# Mutating a helical minibinder against archaeal SRP54

The target, from the archaeal signal recognition particle 54 kDa protein: MVKDDQLEQQEERMERWRYVIQSMTKEEKADPDIINASRVKRIARGSGWPEHEVKELLKAYKNSKTMMKASKGRQLQGMLRKMGL

The starting binder, 94 residues: SPENEARVISLLKQIVRILFRGIDSSDEEEIRRAKRRVGPILSEIREILEKEGDDDEDVRSSLAAVYDLVQEGDFKVAKILASALAIFRLVKYD

Structure prediction before any mutation:
């Protein structure tokens, strides 16, 4: 079924991200905001995955932090709507 | 501990899987089962985090929000937040 394929694809993406994370330095894991384009290239090369996968992980992480902070403010649903989620 | 962190991430993925399957369900029994299953999983996550001394306020608030959203039937928002928790923990502790 199409929905089972979507769930499987999400789980497979998270497994790919594990390899990307393993190529990040301790400092980069502690503060992914320091990761510039040069570091993205290095991480992609080290993990064996394309730069766009590294960029997608970083985007997902930034969005995750934002959503978690919003969970305290009772504005989570409104923020997700504005983010197109 | 690494074992406990792996368990937390696994439990969050379990919640995501349950909620993903329930989002568009027209089967009321499947929806009620999802509501019953998520609570105990969240309780296990909270117990592990307490045992580890993990008192991150954003994490605690997010777990509580996931529970509330699930009980309200908002599985889509709950799934998104549970996924965000899993991604956050994966980057920080893997």
């Amino acid at each position: 079924m199409v929905k089972d394929d979507q769930l499987e694809q999400q789980e497979e993406r998270m497994e790919r991200w594990r390899y990307v994370i393993q190529s990040m330095t301790k400092e980069e894991k502690a503060d992914p905001d320091i990761i510039n384009a040069s570091r993205v290239k290095r991480i992609a090369r080290g993990s064996g995955w394309p730069e766009h996968e590294v960029k997608e992980l970083l985007k997902a992480y930034k969005n995750s932090k934002t959503m978690m902070k919003a969970s305290k403010g009772r504005q989570l649903q409104g923020m997700l709507r504005k983010m197109g989620l | 501990s690494p074992e406990n962190e792996a368990r937390v991430i696994s439990l969050l993925k379990q919640i995501v899987r349950i909620l993903f399957r329930g989002i568009d369900s027209s089967d009321e029994e499947e929806i009620r089962r999802a509501k019953r299953r998520v609570g105990p999983i969240l309780s296990e996550i909270r117990e592990i985090l307490e045992k580890e001394g993990d008192d991150d306020e954003d994490v605690r608030s997010s777990l509580a929000a996931v529970y509330d959203l699930v009980q309200e039937g908002d599985f889509k928002v709950a799934k998104i937040l549970a996924s965000a928790l899993a991604i956050f923990r994966l980057v920080k502790y893997d």

The site is mostly helical. Binder helix 4 lies along a largely nonpolar surface that includes target W17, I21, Y61, M67 and M68. Helix 1 meets target K3, L7 and E11, while helix 3 reaches target M68, K69, S71 and K72.

All structures and effects here come from a structure prediction model, and no binding was measured. Each design is compared with the reference, the best sequence up to that point.

## Design 1: S61H/L81I/L85A/F88R

This design scores far below the starting sequence. Originally, binder S61 hydrogen-bonds to target S71, while L81, L85 and F88 of helix 4 all lie against target M68. The mutant cannot be placed reliably. Stripping nonpolar cover from that methionine is a plausible cause, but no single mutation can be blamed.

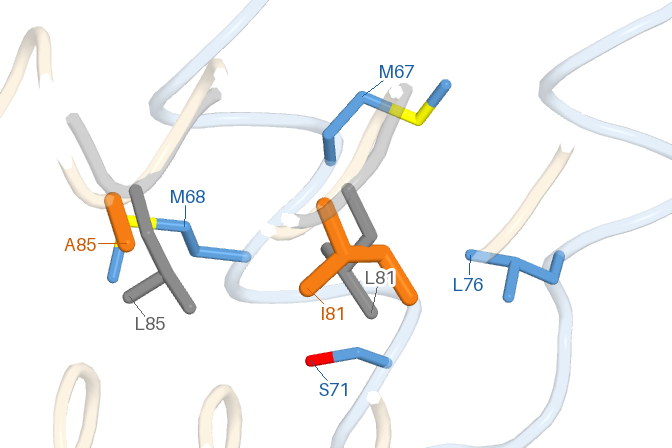
L81I and L85A near target M67, M68, S71 and L76, with old side chains gray, new ones orange and target residues blue. Here and below, any dashes link polar atoms that lie close in one sampled model; the description keeps to bonds found in a majority of the models.

## Design 2: L69R/V77I/L81H

The combination comes out far behind in the prediction, again without a dependable pose. In the reference, binder L69 grazes target L76, V77 rests on target L76, Q77 and L80, and L81 reaches target M67, M68, S71 and L76. Arginine and histidine may be too polar for this greasy patch.

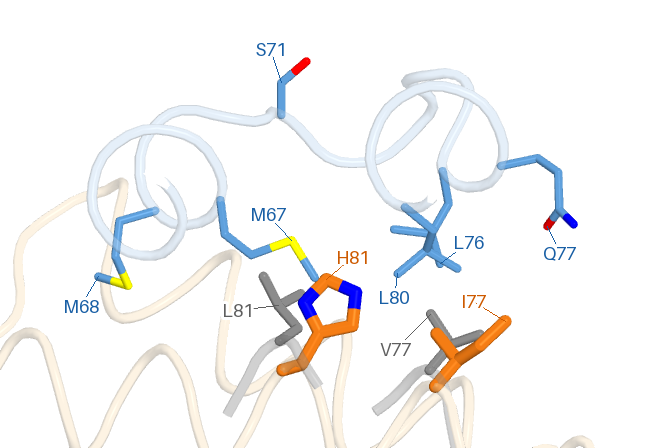
L81H and V77I with target M67, M68, L76 and L80.

## Design 3: R17M/R21Y/A84G/A86S

This variant is predicted to bind far more weakly, and its placement is uncertain. The helix 1 mutations remove the arginines that pair with target E11 and D4. In helix 4, A84 sits against target S64 and M67, and A86 only brushes target M14. Glycine may loosen that helix, compounding the loss of charge pairing.

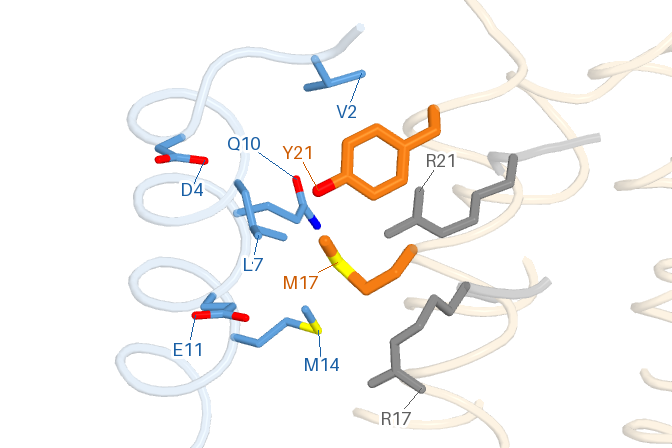
R21Y and R17M near target D4, L7 and E11.

## Design 4: S61E/L81K/F88H/L90M

Together these mutations are predicted to impair binding severely. Binder E61 loses the serine's hold on target S71, and K81 trades broad nonpolar packing for a hydrogen bond to the target M67 backbone. Binder H88 retains only target M68, and M90 only target I21. The new polar bond seems poor compensation for the lost packing.

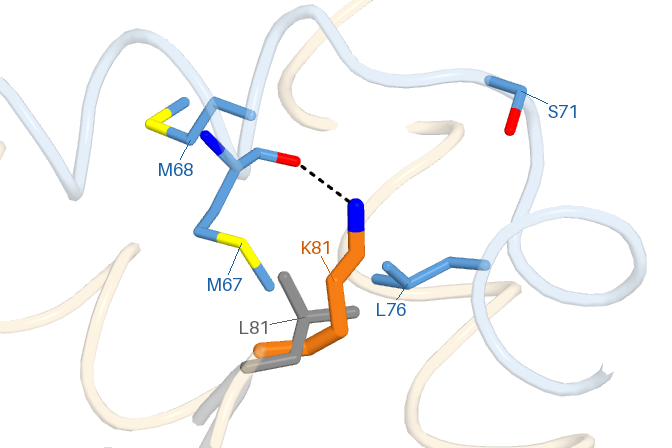
L81K beside target M67, M68, S71 and L76.

## Design 5: F20M/L69P/L81F/L85V

The design scores far below the reference. Binder M20 shifts from target K3 toward Q6 and Q10, keeping L7. Binder F81 no longer reaches target M68, and V85 hardly does. Binder P69 makes no stable contact and may distort helix 3, where D58 loses its salt bridge to target K69.

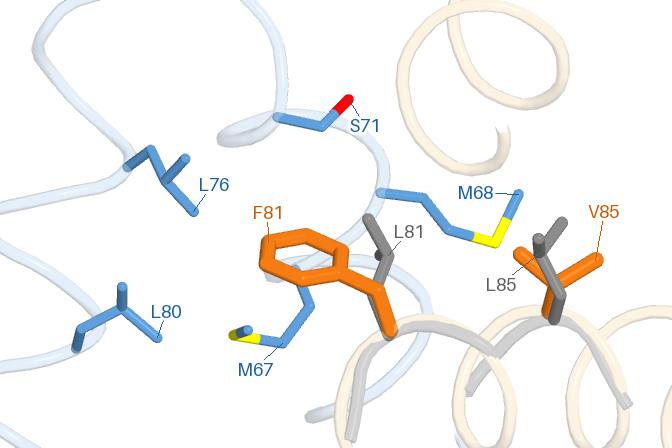
L81F and L85V near target M67, M68 and L76.

## Design 6: F88V

F88V is predicted to improve binding and becomes the reference. This helix 4 valine keeps the phenylalanine's contacts with target Y61, K65 and M68 and adds S64, although binder A84 and I87 give up some nearby contacts. A compact nonpolar side chain may let the helix settle more comfortably, which the arginine and histidine tried earlier would not offer.

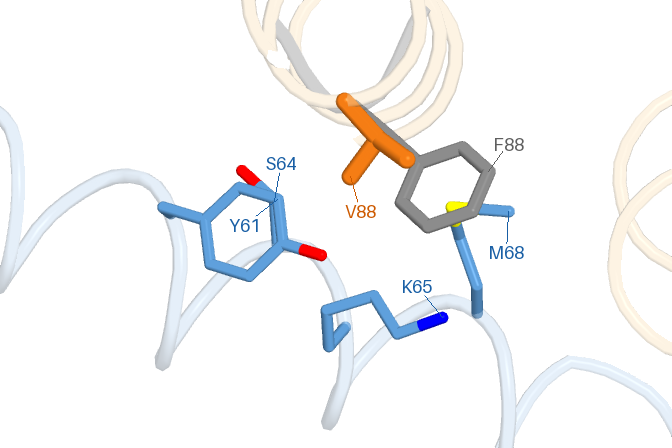
F88V among target Y61, S64, K65 and M68.

## Design 7: K79H/S83H/A84S

This set comes out ahead in the prediction and is carried forward. Binder K79 and S83, in helix 4, only skim target Q10. Now H79 hydrogen-bonds to it and H83 lies against it, while S84 stays on target S64. Histidine's polar ring suits a glutamine amide, which may explain the gain, though the mutations are not tested separately.

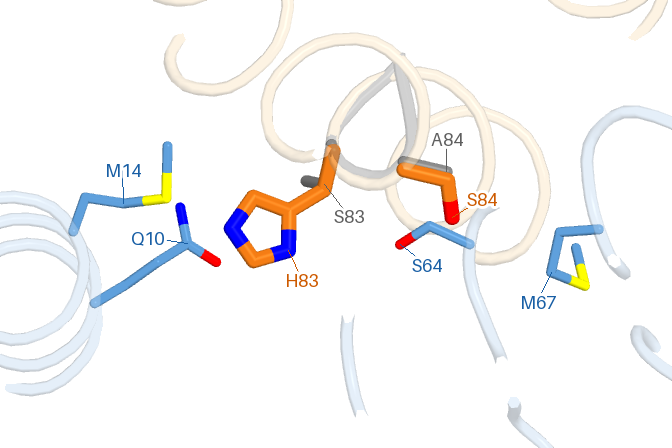
A84S and S83H with target Q10, M14, S64 and M67.

## Design 8: I80V

I80V scores level with the reference and is not kept. Like isoleucine, valine at this helix 4 position touches target M67 and L85, so the extra carbon appears dispensable.

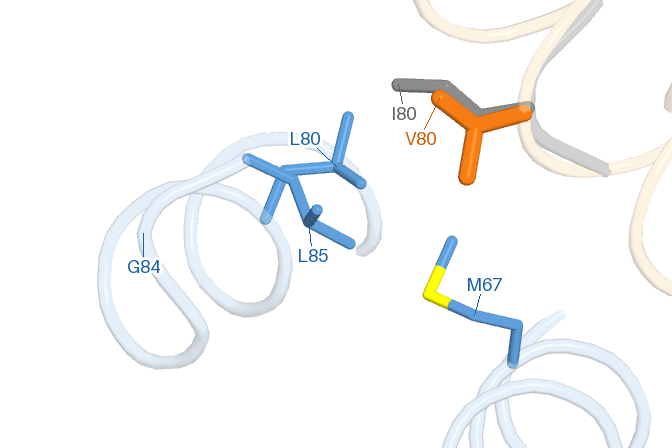
I80V near target M67, L80 and L85.

## Design 9: V77G/I87V/L90M/D94T

This design is predicted to bind more tightly and becomes the reference. Binder M90 adds target M14 to the leucine's contacts with R18 and I21. The terminal T94, unlike the loosely placed aspartate, settles on target R18 and I21 and makes a backbone hydrogen bond with K29. Binder V87 exchanges target A60 for S64, H83 gains target M14 and W17, and G77 nearly lets go of target L80.

A closer fit at the end of helix 4 probably outweighs that loss. The credit belongs to the set, as L90M also appears in design 4.

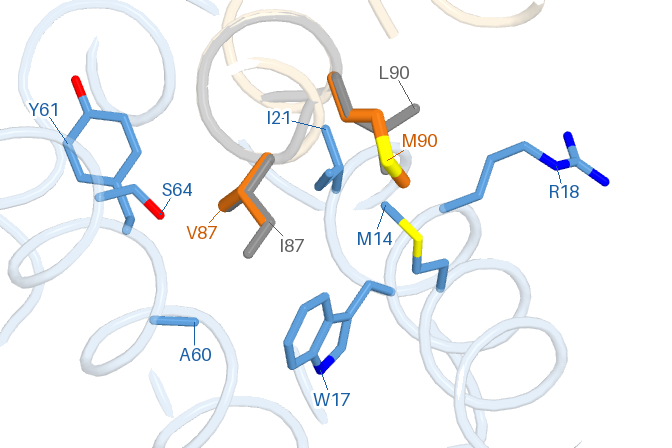
I87V and L90M with target M14, W17, R18, I21, Y61 and S64.

## Design 10: E72D

E72D leaves predicted binding essentially unchanged and is dropped. Neither acid at this helix 3 position makes lasting contact with the target.

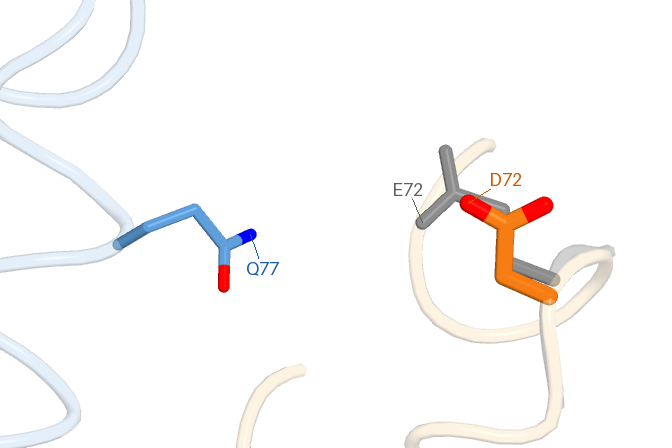
E72D near target Q77.

## Design 11: F20S/R21L/V87W

This variant falls far behind in the prediction. Binder S20 hydrogen-bonds to target Q10 but gives up the phenylalanine's packing on target K3, Q6 and L7. Binder L21 still touches target L7, yet the backbone hydrogen bonds from this region to target K3 disappear. Binder W87 keeps target W17 and reaches L57 in place of Y61 and S64. Lost packing on helix 1 and excess bulk on helix 4 may both contribute.

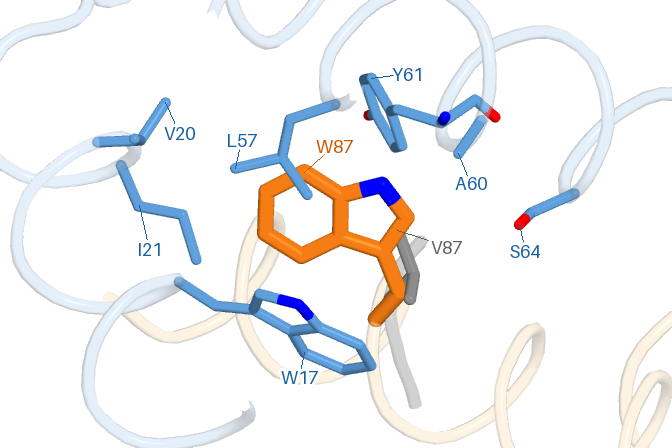
V87W among target W17, L57, Y61 and S64.

## Design 12: G22Q

G22Q scores about the same as the reference, which stays. Both residues at this helix 1 position merely brush target K3. Binder F20 and R21 lose their backbone hydrogen bonds to that lysine, suggesting that those bonds matter little.

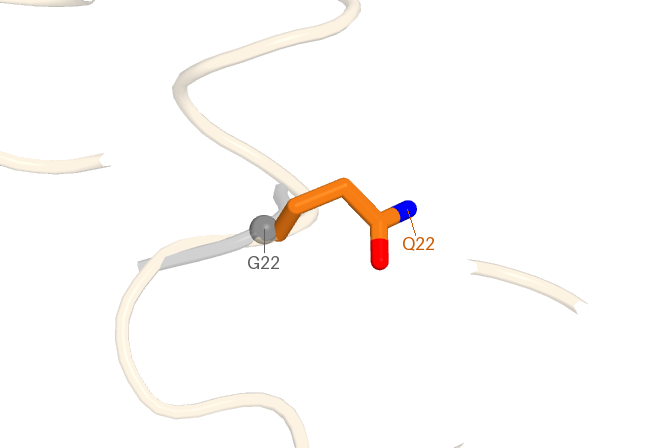
G22Q, with no target residue close enough to be drawn.

## Design 13: G22L/S25G/A65L

These mutations make no clear difference to predicted binding and are not retained. Binder L22 stays at the fringe of target K3, and loop residue G25 loses the serine's faint contact with it. In helix 3, L65 packs against target S71 and L76, which alanine only grazes, but the added contact brings no net gain.

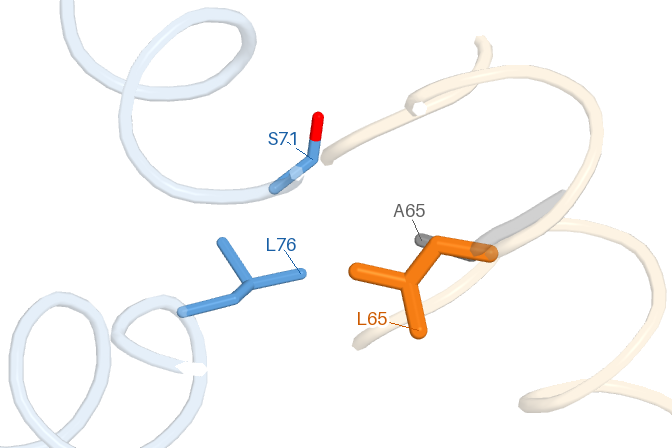
A65L beside target S71 and L76.

## Design 14: R17L/A65L/S84N/L85A

This design is predicted to bind more weakly. Binder L17 cannot form the arginine's salt bridge with target E11, A85 largely withdraws from target M68, and L65 only skims target S71 and Q75. Binder N84 hydrogen-bonds to target S64 and touches M68, apparently without making up for the lost charge pair and leucine packing.

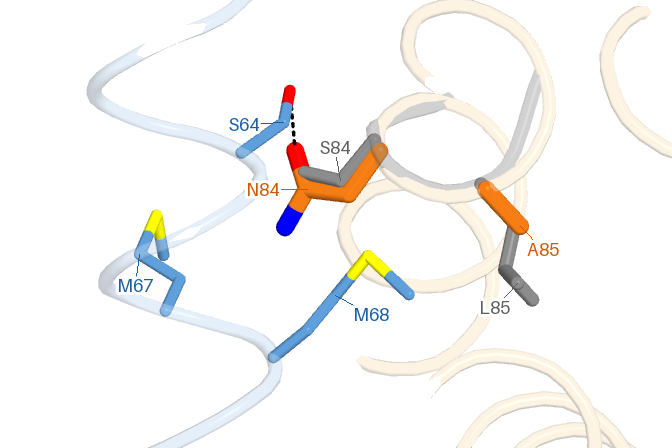
S84N and L85A with target S64, M67 and M68.

## Design 15: F20V/V59I/L81V/T94N

The combination scores below the reference. Binder V20 keeps only target L7, and V81 only target M67. Binder N94 preserves the backbone bond with target K29 but leaves R18 and I21, while I59, like valine, stays marginal to target M68. Binder H83 and V87 also come off target W17. Thinner packing across the site is the likely cost.

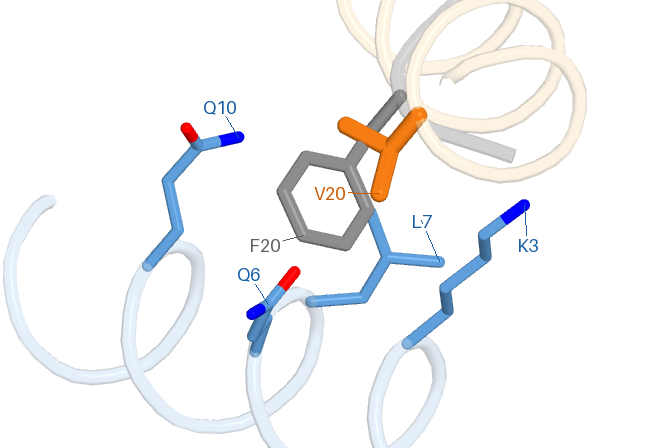
F20V near target K3, Q6, L7 and Q10.

## Design 16: E57N/D58E/G77E/I80L

This set comes out even in the prediction, so the reference stands. In helix 3, N57 loses the salt bridge to target K72, E58 forms one with target K65, and S61 and S62 no longer hydrogen-bond to target S71. In helix 4, E77 has no stable partner and L80 retains only target M67. This polar edge seems adaptable, though gains and losses may cancel.

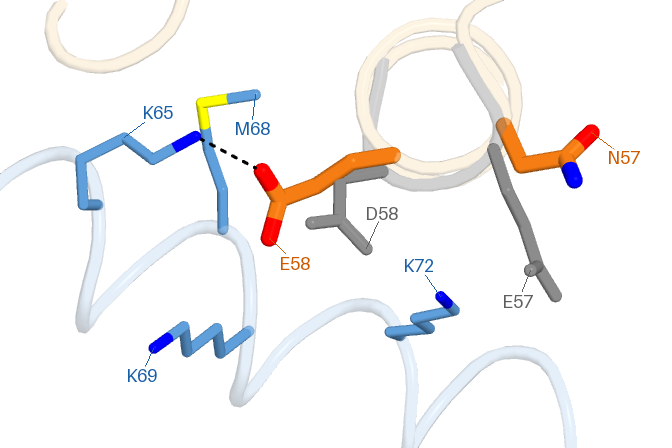
D58E and E57N with target K65, M68, K69 and K72.

## Design 17: S84R

S84R alone is predicted to impair binding severely and is rejected. The arginine contacts target S64 and M67, but binder L81 loses target M68 and S71, and V87 loses target S64. A long, charged side chain in the middle of helix 4 probably pries its neighbors off the surface.

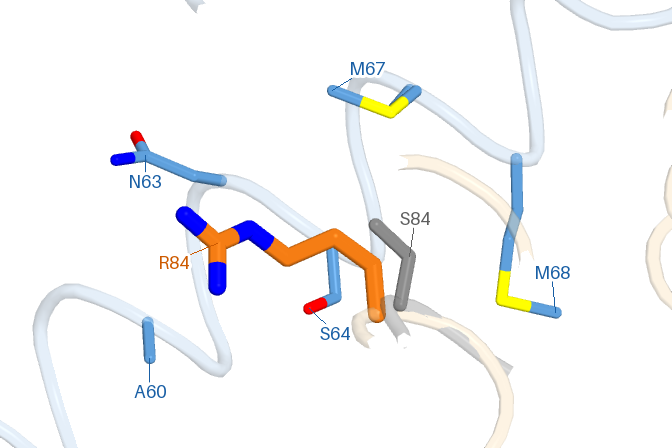
S84R with target A60, N63, S64, M67 and M68.

## The resulting sequence

The best overall is design 9, which combines F88V, K79H/S83H/A84S and V77G/I87V/L90M/D94T. It scores far above the start, and its interface is predicted with confidence.

Its sequence: SPENEARVISLLKQIVRILFRGIDSSDEEEIRRAKRRVGPILSEIREILEKEGDDDEDVRSSLAAVYDLVQEGDFKGAHILAHSLAVVRMVKYT

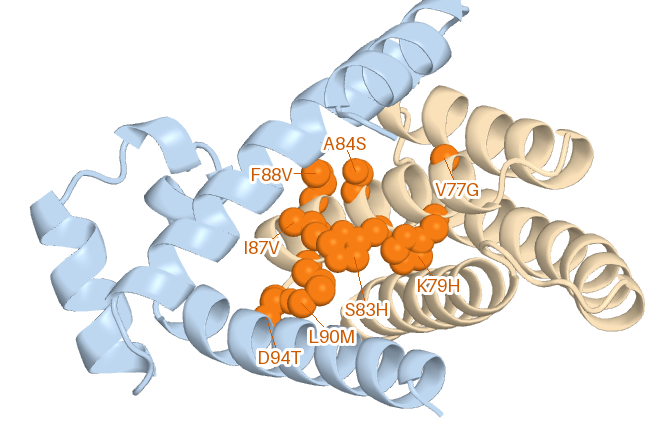
The whole final complex, with the target pale blue, the binder pale orange and side chains that differ from the start as orange spheres.

## What the target wants

The predictions favor a close-fitting, mostly nonpolar helix 4. The clearest evidence is around target S64, where single mutations support valine over phenylalanine at binder position 88 and serine over arginine at 84. Leucines at binder positions 81 and 85 cover target M68. Every design that replaces either falls behind, although always with other mutations present.

Further along, the predictions favor binder H79 and H83 facing target Q10, M14 and W17, and binder V87, M90, V91 and T94 covering target W17, R18, I21 and Y61. On helix 1, they support keeping the F20 ring on target L7 and the R17 charge beside target E11. This evidence comes from grouped mutations, and V91 is never varied.

Binder positions 22, 72 and 80 tolerate the substitutions tried, as does the polar edge at 57 and 58. The changes to avoid, on these predictions, are bulk at binder positions 84 and 87, charge in the nonpolar contacts at 81 and 88, and trading broad packing for an isolated hydrogen bond.